# A helical minibinder against the sulfurtransferase SseA

## The starting design

The target was the 3-mercaptopyruvate sulfurtransferase SseA from Bacillales, possibly a single domain of it. Every structure and binding outcome here came from computation, and nothing was measured.

Target sequence: MQDVQQASASGSVVLIDSRYARRYAGLEEPIDAKAGHIPGAVNYFWKDVLNADGRWSGVDALEERFVKLGKDDAIIVYCGSGVSACPNVIALEEAGYTNVKLYSGSWSDWISYEENAVAIGNAEAHKDV

Starting binder: SEEEEEEEFIEFLEALLKADADKDIVRRILRLMRRHAREMAGLAASRARREFWARMMDRMERLLEENQ

The binder had 68 residues in three helices. Helix 1 laid Phe9, Phe12 and Leu16 across a patch formed by the target's Trp46, Leu50, Val83 and Pro87. Helix 2 ran from the target's Arg55 and Trp56, past Cys86 and Ile90, to Leu102 and Ser104. Helix 3 rested Trp53 and Met56 on the target's Val83.

Each candidate was made from the working design, the best so far, and compared with it. Its mutations, all in the binder, were carried forward only where stated.

## The charged rim and helix 2

E2R+D24R+R49H was predicted to be favorable for binding. Arg2 formed a salt bridge with the target's Asp32, despite lying near its Arg23. Arg24 paired with the target's Glu94, where Asp24 had made no lasting contact, while position 49 made none before or after. Matching these acidic groups plausibly helped, though no mutation was tested alone. This became the working design.

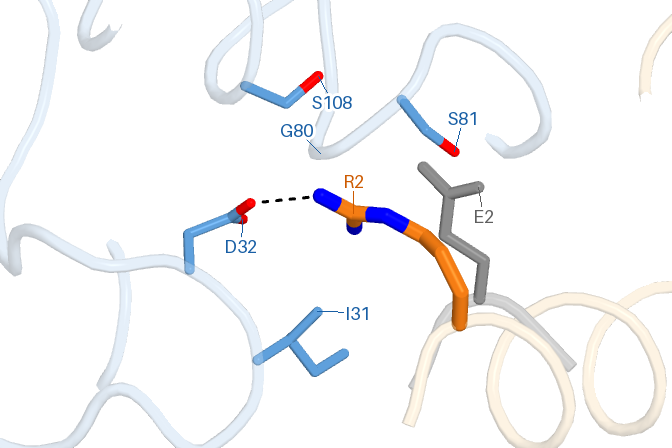
E2R near the target's Ile31, Asp32 and Ser81, with the old side chain gray, the new one orange and target residues blue. Throughout, dashed lines are the polar contacts of just the one model drawn; the description keeps to bonds found in a majority of the models.

E5I+L32F+M33N made the binder less sticky toward the target in the prediction. Ile5 still touched the target's Ile31 but gave up Glu5's salt bridge to Arg23 and hydrogen bond to Ser81. Phe32 kept leucine's partners, and Asn33 traded packing on the target's Val83 for a backbone hydrogen bond. A polar amide may suit that greasy spot poorly.

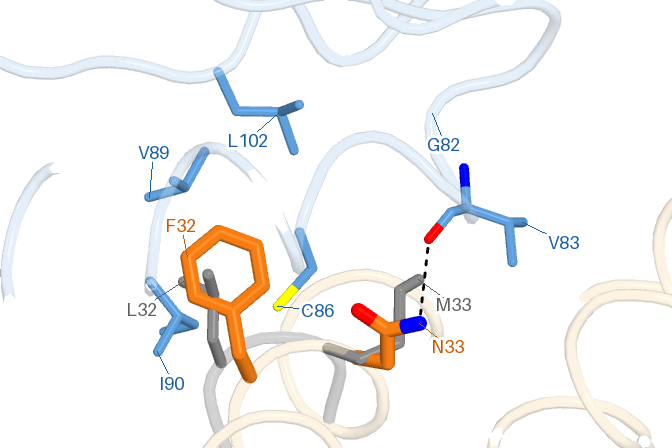
L32F and M33N beside the target's Val83, Cys86, Val89 and Ile90.

The L17V+D22G+R28K variant was a predicted weaker binder. Gly22 lost all of Asp22's contacts with the target's Arg55 and Trp56. Lys28 reached the target's Glu94 but not Glu93, whereas arginine's broader charged group had bridged both. Position 17 stayed off the interface.

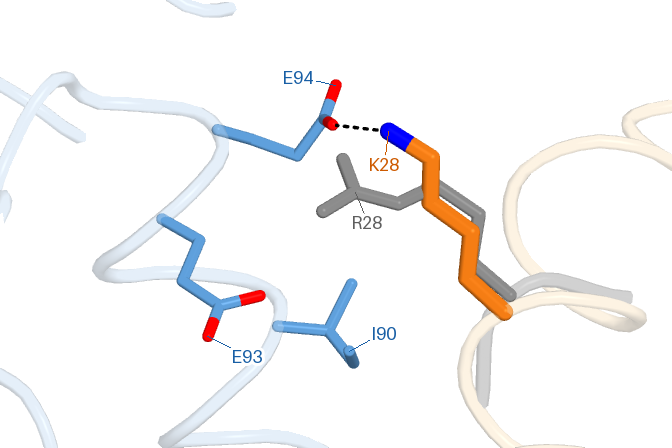
R28K beside the target's Ile90, Glu93 and Glu94.

I25W+H36Q left the modelled hold on the target looser. Trp25 stayed on the target's Trp56 and exchanged Glu94 for Leu50, while Gln36 kept histidine's hydrogen bond to the target's Ser104 but no longer packed against it. Helix 1 also shed contacts, perhaps displaced by the bulky tryptophan.

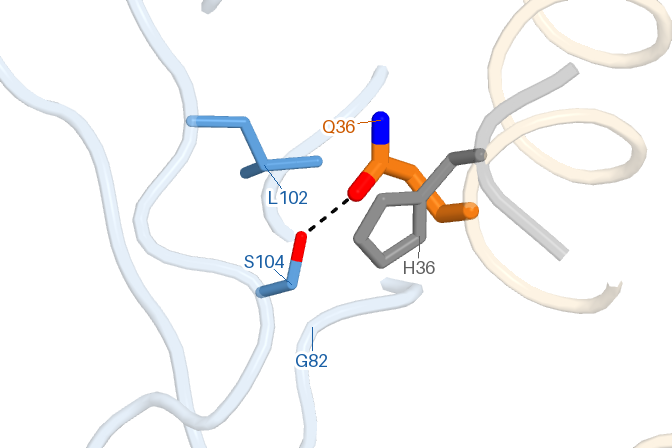
H36Q beside the target's Gly82, Leu102 and Ser104.

## The hydrophobic center and its borders

F9M+R28E+I29P was expected to make the binder far less potent at binding, and no reliable complex emerged. It removed a ring that had touched the target's Trp46, Val83, Ser84 and Pro87, put an acid where arginine had paired with two glutamates, and placed proline within helix 2. Any of these could have been responsible.

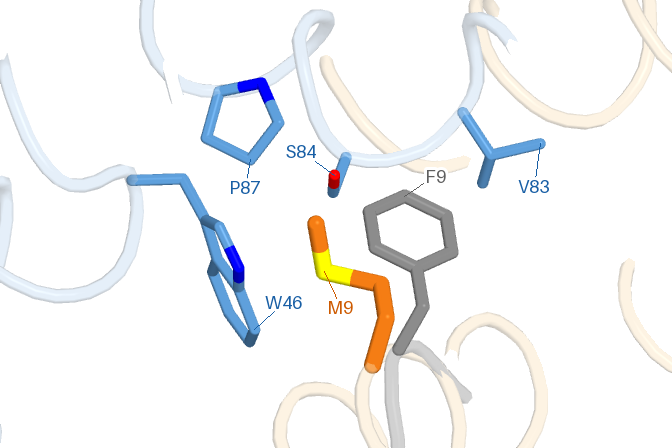
F9M beside the target's Trp46, Val83, Ser84 and Pro87.

According to the model, E5S+R28M+L32Y left binding about the same. Ser5 and Met28 only grazed the target, losing their predecessors' salt bridges, while Tyr32 kept leucine's packing on the target's Cys86, Val89 and Ile90. New contacts from the binder's Phe12, Leu16 and Ala19 may have compensated.

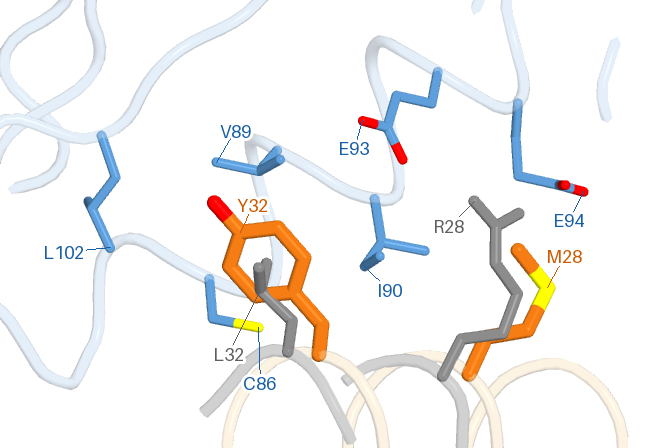
L32Y and R28M near the target's Cys86, Val89, Ile90, Glu93 and Glu94.

I25Y+L32M was predicted to be strongly unfavorable. Tyr25 kept the target's Trp56 and Glu94 as partners, and Met32 kept Cys86, Val89 and Ile90. The binder's Phe12 came off the target's Pro87, but the contacts hardly explained so large a drop.

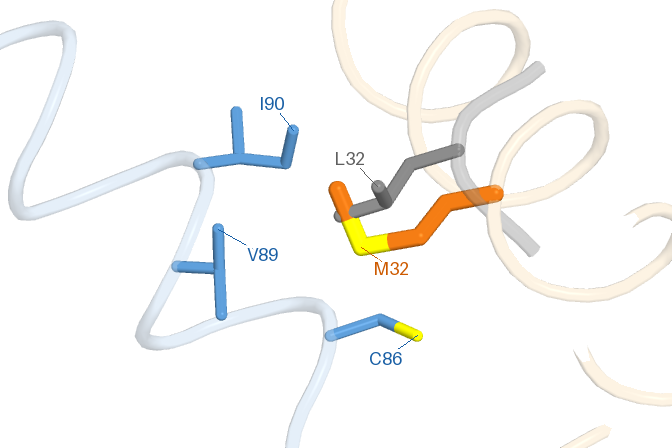
L32M against the target's Cys86, Val89 and Ile90.

R2K+E8Q+L16F lowered the binder's computed stickiness. Lys2 and Gln8 lost the salt bridges to the target's Asp32 and Lys47, respectively, and made no lasting contacts. Phe16 stayed on the target's Leu50 but swapped Arg55 for Trp56. Helix 1 may have suffered from losing both ion pairs together.

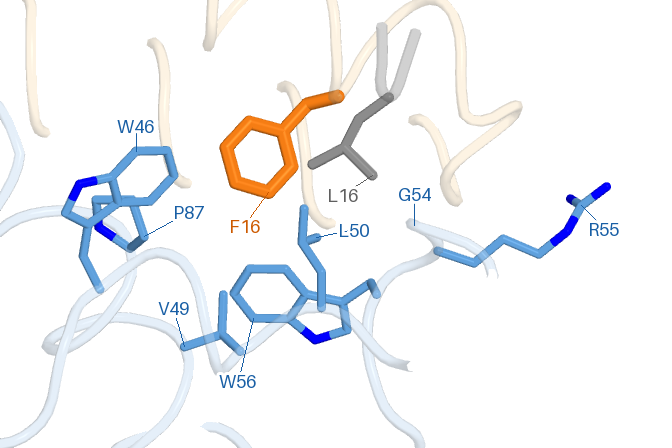
L16F among the target's Leu50, Arg55 and Trp56.

For A19D+A21T+L32V, the prediction was a roughly equivalent binder. Asp19 formed a salt bridge with the target's Arg55 and Thr21 packed against it, where both alanines had only brushed it. The shorter Val32 kept the target's Cys86 but lost Val89 and Ile90, so gains and losses may have cancelled.

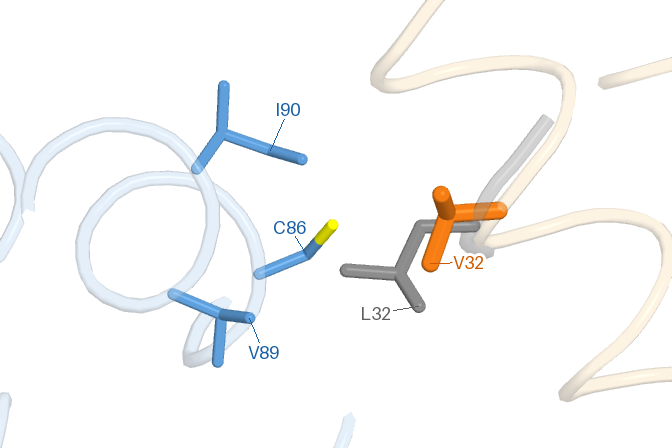
L32V near the target's Cys86, Val89 and Ile90.

A19L+I29R left the predicted hold far looser, with no dependable binding pose. Ala19 had sat at the edge, whereas Ile29 had nestled against the target's Trp56, Pro87 and Ile90. Forcing a charge into that nonpolar site was a plausible cause, though Leu19 could not be ruled out.

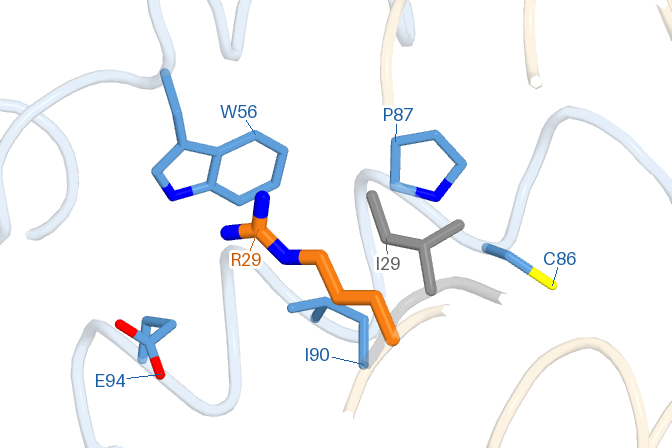
I29R laid onto the earlier design's pose, near the target's Trp56, Pro87 and Ile90.

## Helix 1 and the Val83 and Ser104 side of the target

E5D+D22E was expected to leave the binder about equally potent at binding. Both mutations kept their charge but changed their reach: Asp5 lost the bonds to the target's Arg23 and Ser81, and Glu22 lost those to Arg55 and Trp56. These polar links therefore appeared dispensable.

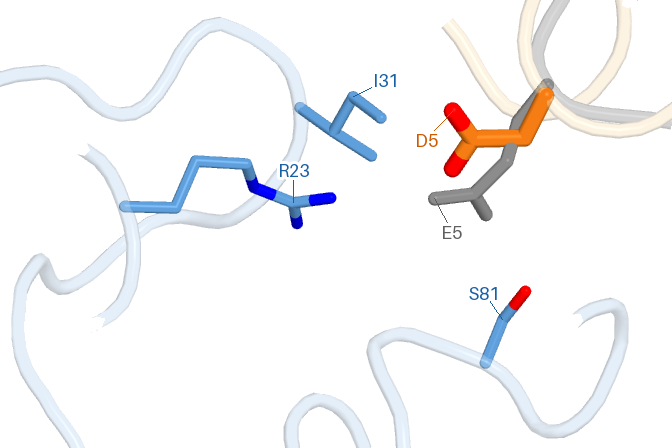
E5D near the target's Arg23, Ile31 and Ser81.

In the model, F12T+I25L decreased binding. Phe12 had spanned the target's Trp46, Lys47, Leu50 and Pro87, while Thr12 reached only Trp46. Leu25 kept isoleucine's partners. The lost packing was one possible cause, but the two mutations were not separated.

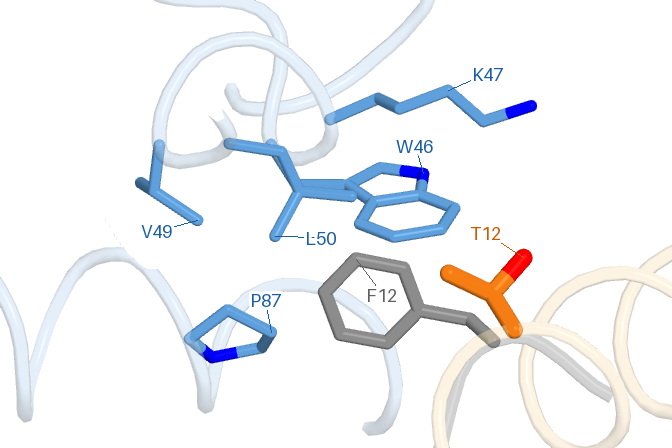
F12T near the target's Trp46, Lys47, Leu50 and Pro87.

L16W+M33F+M56I came out as unfavorable in the prediction. Trp16 traded the target's Arg55 for Trp56, Phe33 kept Val83 but lost Cys86, and Ile56 no longer reached Val83. Flexible methionines may fit this surface better than a ring or a branched chain.

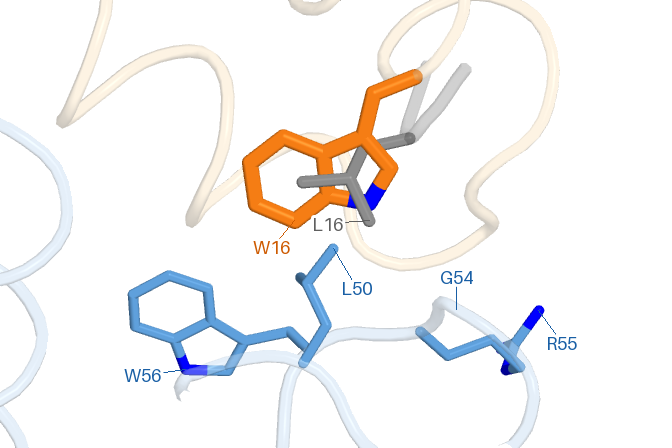
L16W among the target's Leu50, Arg55 and Trp56.

S1V+F12L+H36F made the binder much less sticky in the model. Position 1 still only skimmed the target's Ile31, and Leu12 kept its Trp46 and Leu50 but lost Lys47 and Pro87. Phe36 added packing on the target's Gly82 and Val83 but could not make histidine's hydrogen bond to Ser104. Touching more residues did not ensure a better design.

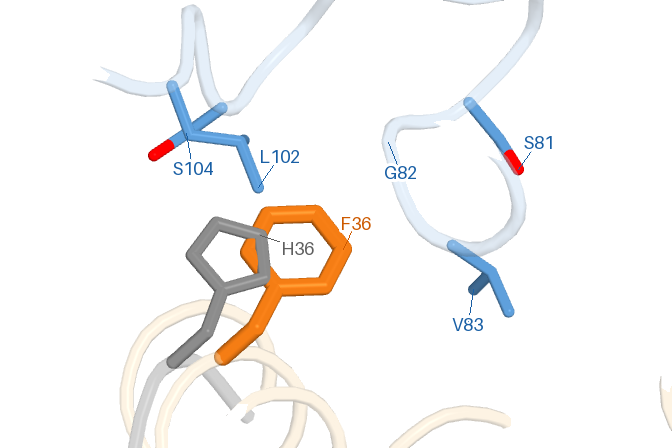
H36F near the target's Gly82, Val83, Leu102 and Ser104.

The A19T+M40E variant was a predicted stronger binder. Thr19 packed against the target's Arg55, which alanine had only grazed, and Glu40 hydrogen-bonded to the target's Ser104, where methionine had simply rested. A carboxylate is a natural partner for a serine hydroxyl, although the credit could not be divided. This became the working design.

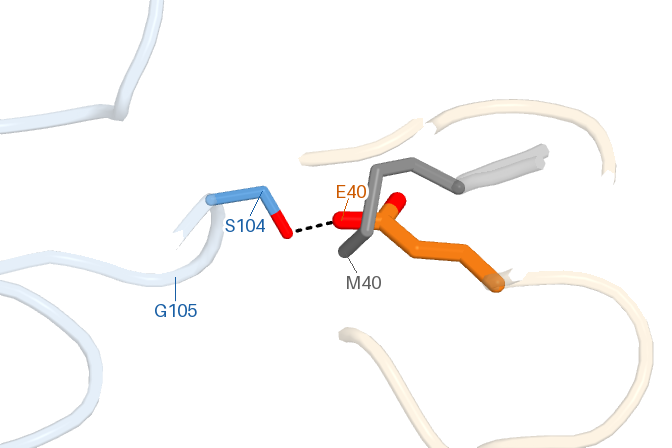
M40E beside the target's Ser104 and Gly105.

R2L+E5F+F12A left the computed hold about as it was. Leu2 lost the bonds to the target's Asp32 and Ser81, Phe5 moved from Ile31 to Ser84, and Ala12 kept only Trp46 of the ring's partners. New packing by the binder's Phe5, Ala15, Ile29 and His49 may have compensated, so a large residue at position 12 was not always needed.

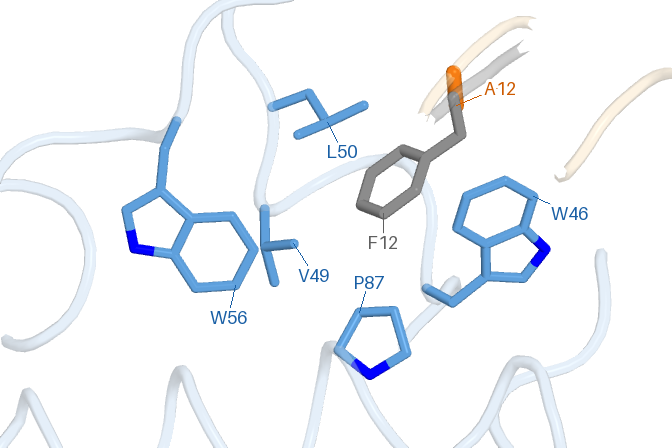
F12A near the target's Trp46, Val49, Leu50 and Pro87.

F12L+I25Y was expected to make the binder far less potent at binding. Leu12 touched the target's Trp46 and Lys47 but lost Val49, Leu50 and Pro87, and the binder's Glu8 lost its contacts too. Tyr25 added the target's Glu94 to Trp56. Each mutation had appeared in an earlier steep predicted drop, so both remained suspect.

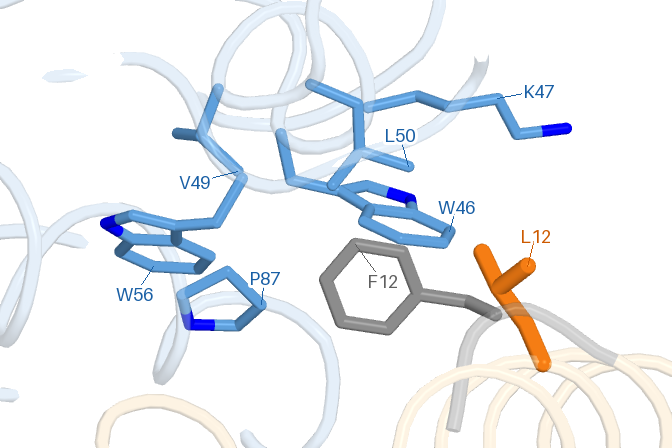
F12L near the target's Trp46, Lys47, Leu50 and Pro87.

According to the model, E40Q+M56R decreased binding. Gln40 still hydrogen-bonded to the target's Ser104, now through its backbone, while Arg56 lost methionine's packing on the target's Val83. Losing that nonpolar contact may have mattered, as with Ile56, though removing the charge at position 40 could also have contributed.

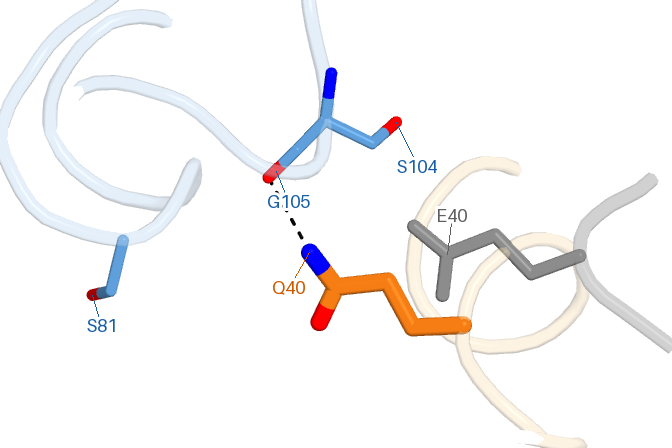
E40Q near the target's Ser81, Ser104 and Gly105.

## The resulting complex

The best design overall carried E2R+A19T+D24R+M40E+R49H. It was predicted to bind far better than the start, with a confidently modelled interface. In that model, helix 3 placed His49, Phe52 and Trp53 against the target's loop from Ser81 to Val83.

Final binder: SREEEEEEFIEFLEALLKTDADKRIVRRILRLMRRHAREEAGLAASRAHREFWARMMDRMERLLEENQ

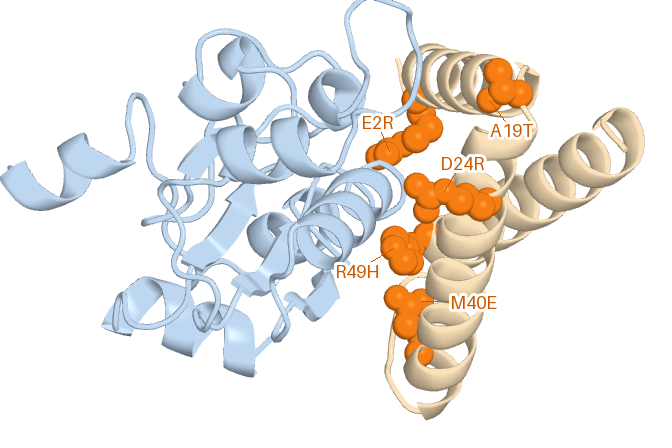
The final complex, with the target pale blue, the binder pale orange and side chains that differ from the start as orange spheres.

## What SseA wants from a binder

The predictions favored a nonpolar center. The binder's Phe9, Phe12 and Leu16 covered the target's Trp46, Leu50 and Pro87, Ile25 and Ile29 lay against Trp56 and Pro87, and Met33, Trp53 and Met56 surrounded Val83. Position 32 tolerated valine or tyrosine as well as leucine, and position 12 tolerated alanine in one combination.

At the rim, they favored binder arginines at 2, 24 and 28 facing the target's Asp32, Glu93 and Glu94, and Glu8 facing its Lys47. They also favored Thr19 by the target's Arg55, and His36 and Glu40 by its Leu102 and Ser104. Several salt bridges could be lost at little predicted cost, including those from positions 5 and 22.

The mutations to avoid, on these predictions, were proline or arginine at 29, aromatics at 16 or 25, leucine at 12, and replacements of Met33, His36 or Met56 like those tried. All were tested in combinations, so each warning is an inference.